Engineer: Which surface of the target, a phage protein from the Bacillus cereus group, does this nanobody cover?

The target sequence is MERQMDLREVKKKINESRVSKLQVELFNWNGDEDESGFDLMVNLLDSDGDLIKDMVVIEYKQEEEKQAQAEAKKIHKKLSEHYTWMEVKYTETHE

The starting binder is EVQLVESGGGLVQAGGSLRLSCVASGIDISDDLMAWYRQPPGNERDWVATIFDESTYYADSVKGRFTVSRDNAKNTLYLQMNSLEPEDTATYYCWDLDNGIWGQGTLVTVSS

In silico complex, binder last:
């Protein structure tokens, strides 16, 4: 396989792990006083949209909501521009 | 063959430092989202740090003490670990999102 980053080879490697879609999720967990915040996750999904693995990528304090939202959207954009051959979803989830 | 190989783990006293390496073979990691995870004995694998597109991100428990970096010329991901604490004891894994692969891990033991 010569040098193009062969999209078929990359897709094959992802499919061997069954990953077919990505989802950037900003999860607002809402606990007691000092235990709320946001987790930025990159979720790996199969072709049916079922969760293969969730990966916390960044943690934020509750007071960092604006920063968390801005960075989550930036990561979603970067992943979408990088992984042009598959769907990269975005969601914000509240506990 | 496509693989990630971690190294640099070992026994170190609390307050000490280690640098972990993750050498990639058969792939070019220069533009990939790369991350470090750790698995404490008897526990689940926890996120430690991420590098993507020149940006770096850290778990709260390691922020200010650990630094993730990448040397594209050596196709290698690094984790510089300073001010180590016993709670940092774990097997450390590198992960490549683009290729969906993990390394086999390197053990770090921090003694009090």
């Amino acid at each position: 396989m010569e040098r193009q980053m062969d999209l078929r080879e990359v897709k094959k490697k992802i499919n061997e792990s069954r990953v077919s879609k990505l989802q950037v999720e900003l999860f607002n967990w809402n606990g007691d006083e000092d235990e709320s915040g946001f987790d930025l996750m990159v979720n790996l999904l199969d072709s049916d949209g079922d969760l293969i693995k969730d990966m916390v990528v960044i943690e934020y304090k509750q007071e960092e909501e604006k920063q968390a939202q801005a960075e989550a959207k930036k990561i979603h954009k970067k992943l979408s521009e990088h992984y042009t051959w598959m769907e990269v979803k975005y969601t914000e989830t509240h506990e | 063959e496509v693989q990630l190989v971690e190294s640099g783990g070992g026994l170190v006293q609390a307050g000490g430092s280690l640098r972990l390496s993750c050498v990639a073979s058969g792939i070019d990691i220069s533009d990939d989202l790369m991350a470090w995870y750790r698995q404490p004995p008897g526990n689940e694998r926890d996120w430690v740090a991420t590098i993507f597109d020149e940006s770096t991100y850290y778990a709260d428990s390691v922020k200010g003490r650990f630094t993730v970096s990448r040397d594209n010329a050596k196709n290698t991901l690094y984790l510089q670990m300073n001010s180590l604490e016993p709670e940092d004891t774990a097997t450390y894994y590198c992960w490549d999102l683009d290729n969906g692969i993990w390394g086999q891990g390197t053990l770090v033991t921090v003694s009090s």

Analyst: It covers a strand and the helix beside it, where hydrophobic side chains lie among charged ones. Structures and binding outcomes alike come from computed predictions, and none is measured. Numbering runs sequentially along each chain, without an antibody scheme.

Engineer: Each candidate builds on the incumbent, the best design so far. Is asparagine 99 to threonine, in CDR3, a downgrade?

Analyst: No, a large predicted upgrade, and it becomes the incumbent. Asn99 has no lasting contact, whereas Thr99 rests against target Asn15. The binder shifts, adding an Asp60 salt bridge to target Lys61, Asp98 packing against target Lys12, and a Gly100 backbone hydrogen bond to target Lys53. The benefit may come from that wider resettling.

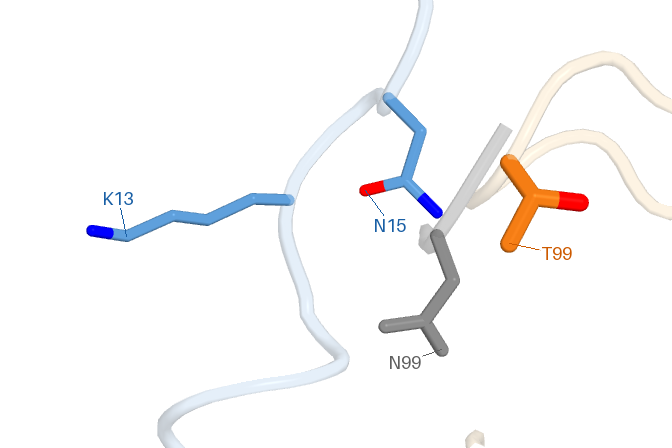
Asparagine 99 to threonine near target Lys13 and Asn15, with the old side chain gray, the new one orange and target residues blue. The close-ups each come from a single predicted structure, whose polar contacts are dashed; a bond that most other predictions lack is treated as absent in the text.

Engineer: After threonine 99 to tyrosine, is binding more or less avid?

Analyst: Less avid, by prediction, so Thr99 stays. The ring meets target Met5 and His82 instead of Asn15, and the new Asp98 and Gly100 contacts disappear. Its bulk may force the accompanying shift in pose.

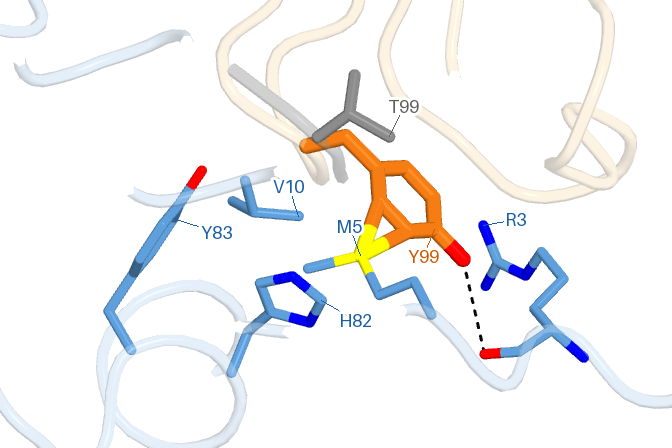
Threonine 99 to tyrosine near target Met5 and His82, with the old binder laid onto the new pose.

Engineer: Which way does binding move with aspartate 32 to isoleucine, in CDR1?

Analyst: Upward in the model, and Ile32 is kept. Aspartate grazes target Lys12 and His82; isoleucine grazes only His82. The pose shifts, separating Asp98 from target Lys12 and Thr99 from target Asn15, so the contacts don't explain the gain.

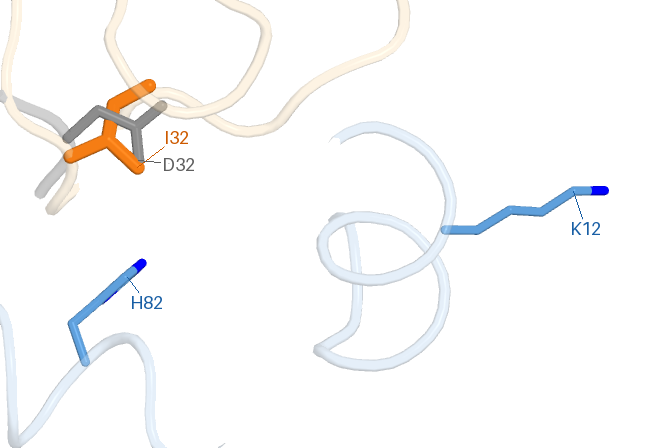
Aspartate 32 to isoleucine near target Lys12 and His82.

Engineer: Is aspartate 28 to leucine in CDR1, with threonine 50 to alanine in CDR2, a downgrade?

Analyst: Yes, a large predicted one, with no reliable pose. In the incumbent, Asp28 touches target Gln4, and Thr50 hydrogen-bonds to the backbone of target Val57. Alanine lacks the hydroxyl, which may matter, but either substitution could be responsible.

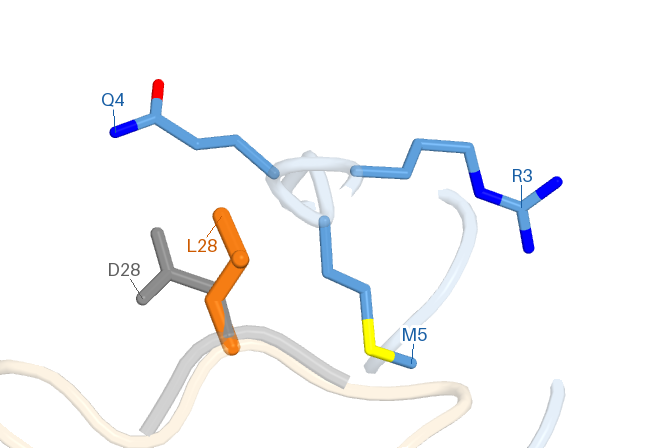
Aspartate 28 to leucine near target Gln4, with the variant laid onto the earlier pose.

Engineer: After threonine 99 to glutamate, does it bind more or less avidly?

Analyst: Far less avidly, the model suggests, and its placement is uncertain. Thr99 now only brushes target Lys13. That lysine might seem to welcome an acid, but the position appears to prefer something compact and neutral.

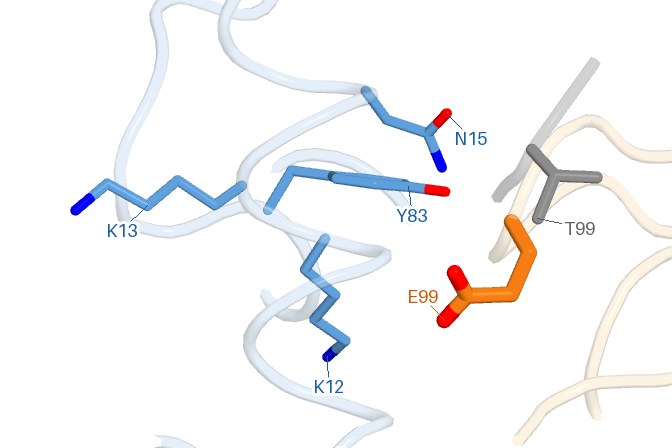
Threonine 99 to glutamate near target Lys12, Lys13 and Asn15.

Engineer: Where does binding go with phenylalanine 52 to threonine, in CDR2?

Analyst: Sharply downward in the prediction, with no convincing pose. Phe52 lies across target Ile75, Lys78 and Leu79. Threonine is probably too small and polar to cover that helical face.

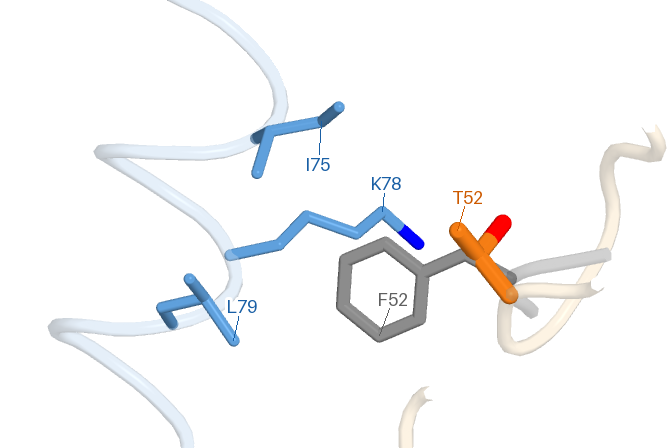
Phenylalanine 52 to threonine beside target Ile75, Lys78 and Leu79.

Engineer: Should aspartate 28 to tyrosine, with threonine 50 to glycine, count as a downgrade?

Analyst: Yes, a severe one in the model, which cannot place the binder confidently. The residues contacting target Gln4 and the Val57 backbone again change together, so the missing Thr50 hydroxyl remains only a suspect.

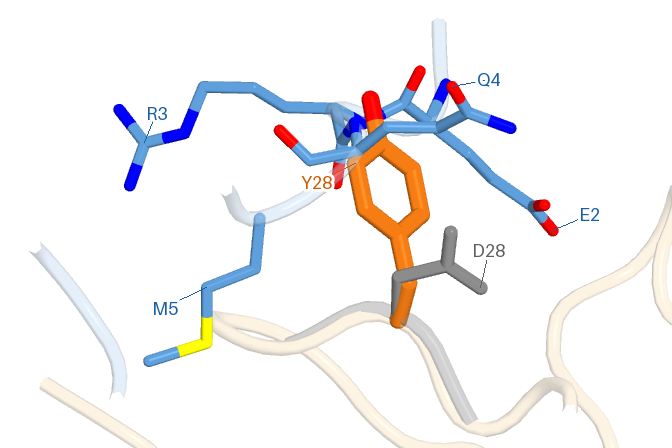
Aspartate 28 to tyrosine near target Arg3 and Gln4, with the variant laid onto the earlier pose.

Engineer: Is binding more or less avid after leucine 97 to tyrosine, in CDR3?

Analyst: Much less avid, as predicted, and no dependable pose emerges. Leu97 nestles among target Val42, Leu79 and Tyr83. That hydrophobic cluster probably cannot accommodate a larger ring with a polar tip.

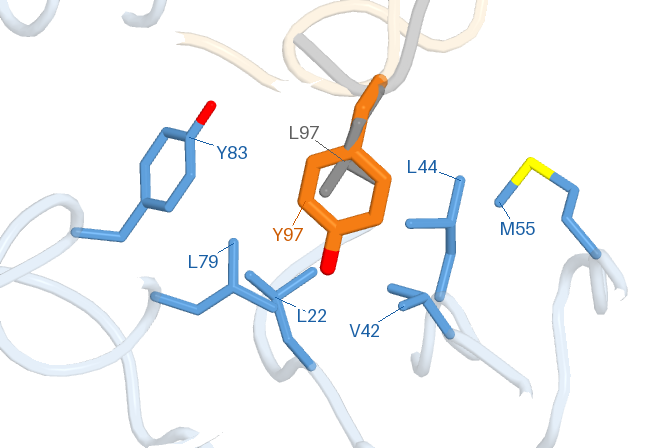
Leucine 97 to tyrosine among target Val42, Leu79 and Tyr83.

Engineer: Which way does it move with aspartate 28 to glutamine and leucine 33 to glycine, both in CDR1?

Analyst: Predicted binding falls steeply. Asp28 touches target Gln4 and Leu33 touches target Val57, but neither replacement holds a contact. The shifted binder gains contacts with target His82, Met55 and Val56, yet Trp47 and Thr50 lose their hydrogen bonds to the target's Val57 backbone, and Leu97 leaves target Leu79. Leu33 may help seat the binder, though this pair doesn't isolate it.

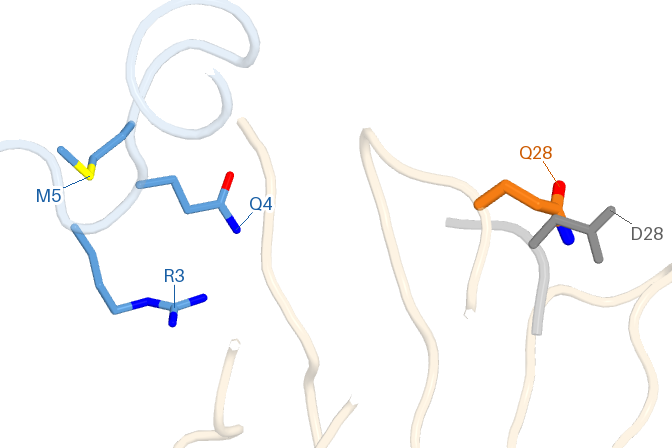
Aspartate 28 to glutamine near target Arg3, Gln4 and Met5.

Engineer: Is leucine 33 to phenylalanine, with tyrosine 57 to arginine in CDR2, a step down?

Analyst: Yes, a big predicted one, leaving the pose unresolved. Leu33 sits against target Val57, while binder Tyr57 contacts target Ile58 and hydrogen-bonds to target Glu71. Arginine could pair with that glutamate but may miss the ring's packing, or phenylalanine may crowd the strand.

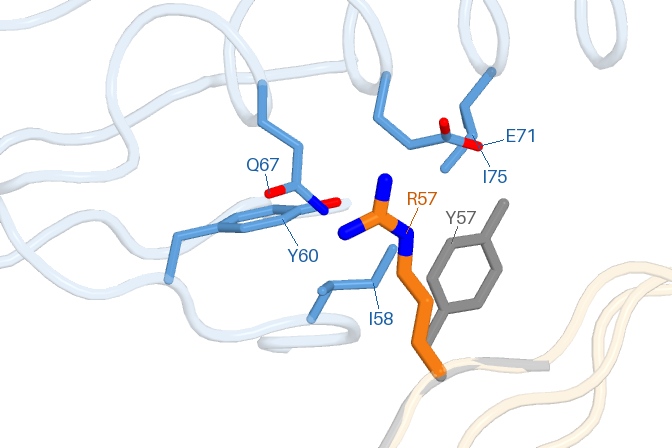
Tyrosine 57 to arginine near target Ile58 and Glu71, with the variant laid onto the earlier pose.

Engineer: After phenylalanine 52 to tryptophan, is the hold tighter or looser?

Analyst: It is expected to be far looser. Tryptophan keeps target Ile75 and Lys78 but loses Leu79 as the pose shifts. Since threonine also fares badly, the site seems to need a particular size and shape.

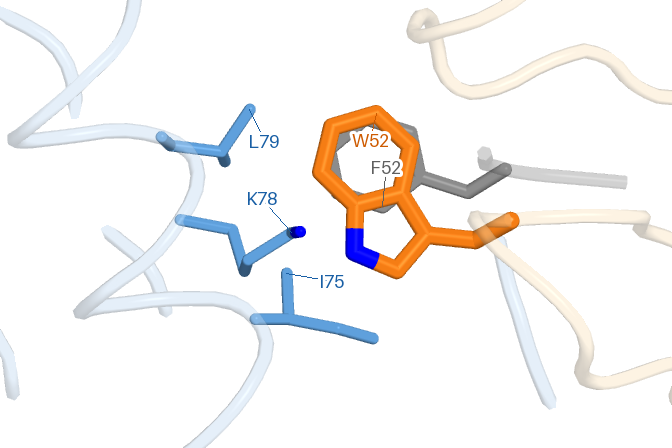
Phenylalanine 52 to tryptophan beside target Ile75, Lys78 and Leu79.

Engineer: Which direction does binding take with aspartate 98 to phenylalanine, in CDR3?

Analyst: Far downward, as computed. Asp98 touches target Val10 and hydrogen-bonds to target Tyr83. Phenylalanine meets target Met5, His82 and Tyr83, with a backbone hydrogen bond to the last, and the shifted pose brings Trp95 against target Val57. The extra packing apparently cannot replace a small polar group.

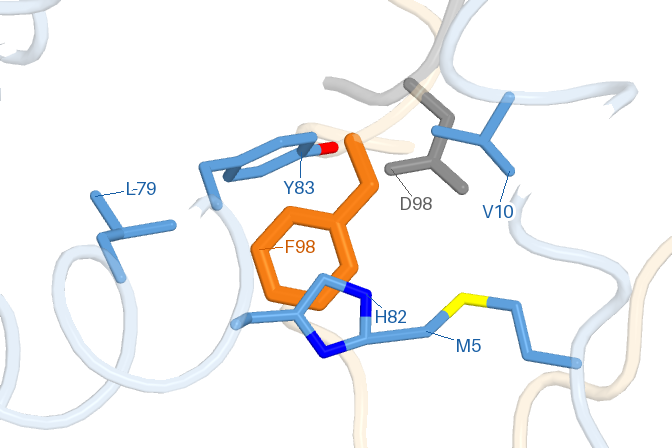
Aspartate 98 to phenylalanine among target Met5, Val10, His82 and Tyr83.

Engineer: Is isoleucine 32 to leucine, with aspartate 98 to valine, a downgrade?

Analyst: Yes, a predicted downgrade. Position 32 trades a glancing contact with target His82 for packing against target Tyr83. Val98 also touches Tyr83, but loses the hydrogen bond and the contact with target Val10. That fits a preference for aspartate, though Leu32 may contribute.

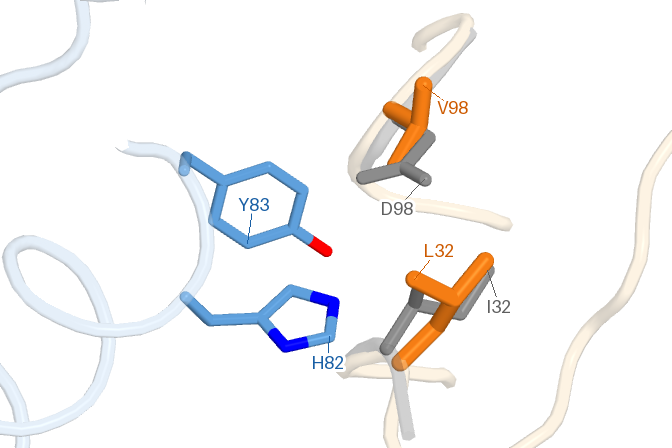
Isoleucine 32 to leucine and aspartate 98 to valine near target His82 and Tyr83, with the old binder laid onto the new pose.

Engineer: After leucine 33 to isoleucine, does it bind more or less avidly?

Analyst: Far less avidly in the model, with no trustworthy pose. Both side chains are hydrophobic and equal in size, so the fit against target Val57 probably depends on where the chain branches.

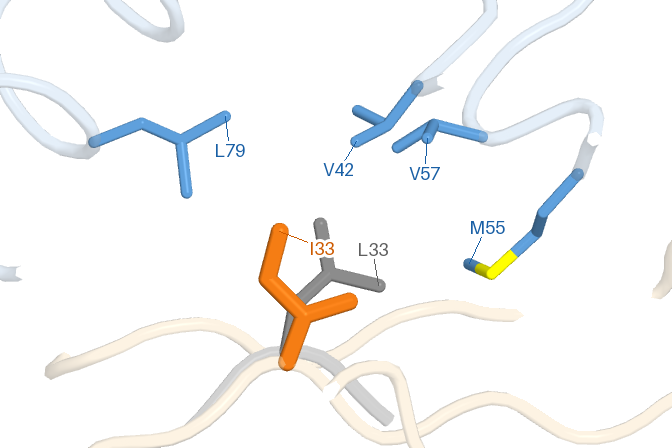
Leucine 33 to isoleucine near target Met55 and Val57.

Engineer: Where does binding move with isoleucine 27 to tyrosine and aspartate 28 to threonine, in CDR1?

Analyst: Upward, by prediction, making this candidate the incumbent. Ile27 skims target Met5, while Tyr27 skims target Glu9. Thr28 exchanges aspartate's packing against target Gln4 for light touches on Gln4, Met5 and Glu9. The binder shifts: Ile32 settles against target Lys78 and His82, Trp102 reaches target Lys53, and Phe52 leaves target Leu79. The gain may be indirect, and neither substitution can be credited alone.

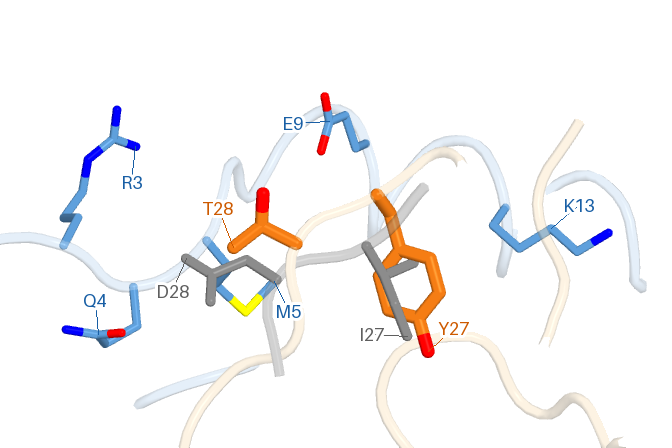
Isoleucine 27 to tyrosine and aspartate 28 to threonine near target Gln4, Met5 and Glu9.

Engineer: Is serine 55 to leucine with tyrosine 57 to isoleucine, in CDR2, a downgrade?

Analyst: Yes, a large computed one, without a settled pose. Ser55 hardly reaches target Lys74, whereas Tyr57 engages target Ile58 and Glu71. Losing its ring and hydrogen bond is a plausible cause, though not an isolated one.

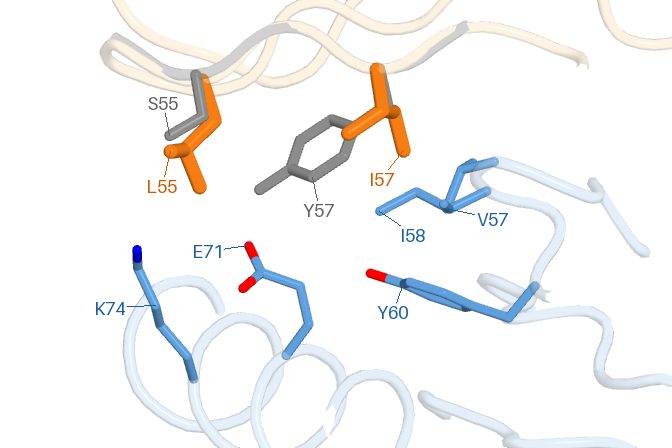
Serine 55 to leucine and tyrosine 57 to isoleucine near target Ile58, Glu71 and Lys74, with the variant laid onto the earlier pose.

Engineer: After aspartate 53 to serine, in CDR2, is binding more or less avid?

Analyst: Apparently neither; predicted binding is about the same, and the incumbent stays. A salt bridge to target Lys78 becomes a hydrogen bond, suggesting that the charge is dispensable.

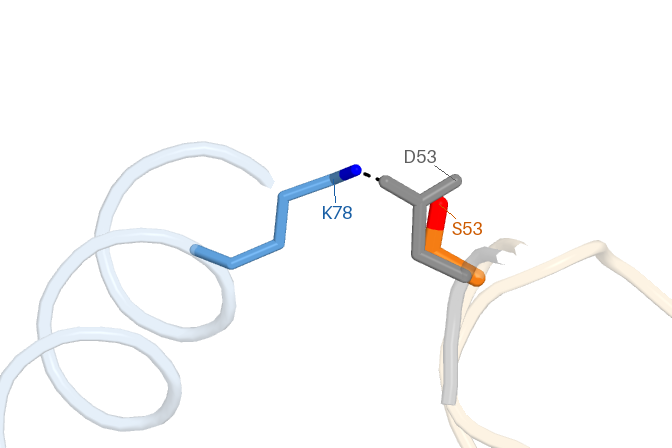
Aspartate 53 to serine beside target Lys78.

Engineer: Which way does it go with phenylalanine 52 to tyrosine and leucine 97 to isoleucine?

Analyst: Downward in the prediction. Phe52 contacts target Lys74, Ile75 and Lys78, but tyrosine keeps only Ile75. Ile97 retains target Val42 and Leu79 but loses Tyr83, and Tyr57 stops packing against target Glu71. Thinner packing probably accounts for it, through either substitution or both.

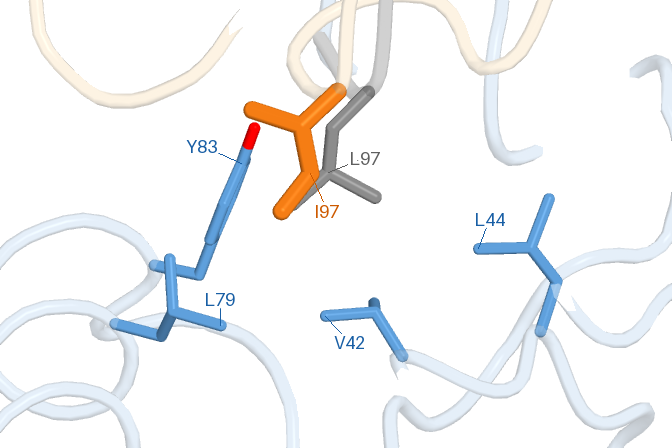
Leucine 97 to isoleucine among target Val42, Leu79 and Tyr83.

Engineer: Which design is best overall?

Analyst: The one carrying Tyr27, Thr28, Ile32 and Thr99. It has a confidently modelled interface and is predicted to bind far better than the starting nanobody.

Its sequence is EVQLVESGGGLVQAGGSLRLSCVASGYTISDILMAWYRQPPGNERDWVATIFDESTYYADSVKGRFTVSRDNAKNTLYLQMNSLEPEDTATYYCWDLDTGIWGQGTLVTVSS

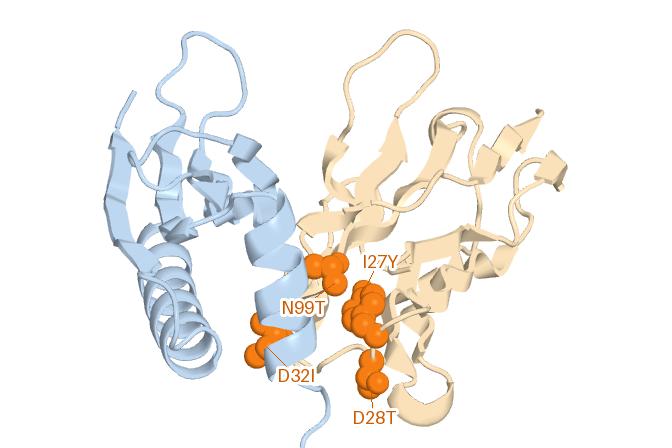
The final complex, with the target pale blue, the binder pale orange and side chains that differ from the start as orange spheres.

Engineer: What does this target want from a binder?

Analyst: Along the target strand from Lys53 to Lys61, the predictions favor a design with packing from Leu33, Tyr37, Trp47, Trp95 and Trp102, hydrogen bonds to the target backbone from Tyr37, Trp47 and Thr50, and a salt bridge from Asp60. Around the helix, they favor phenylalanine at binder position 52, leucine at 97, hydrophobic isoleucine at 32, and aspartate at 98 bonding to target Tyr83. Compact, neutral threonine suits 99, while 53 accepts aspartate or serine. Support for Tyr27, Thr28, Thr50 and Tyr57 comes only from paired substitutions.

The predictions argue against resizing Phe52, reshaping Leu33 or Leu97, making position 98 hydrophobic, or putting a bulky or acidic side chain at 99.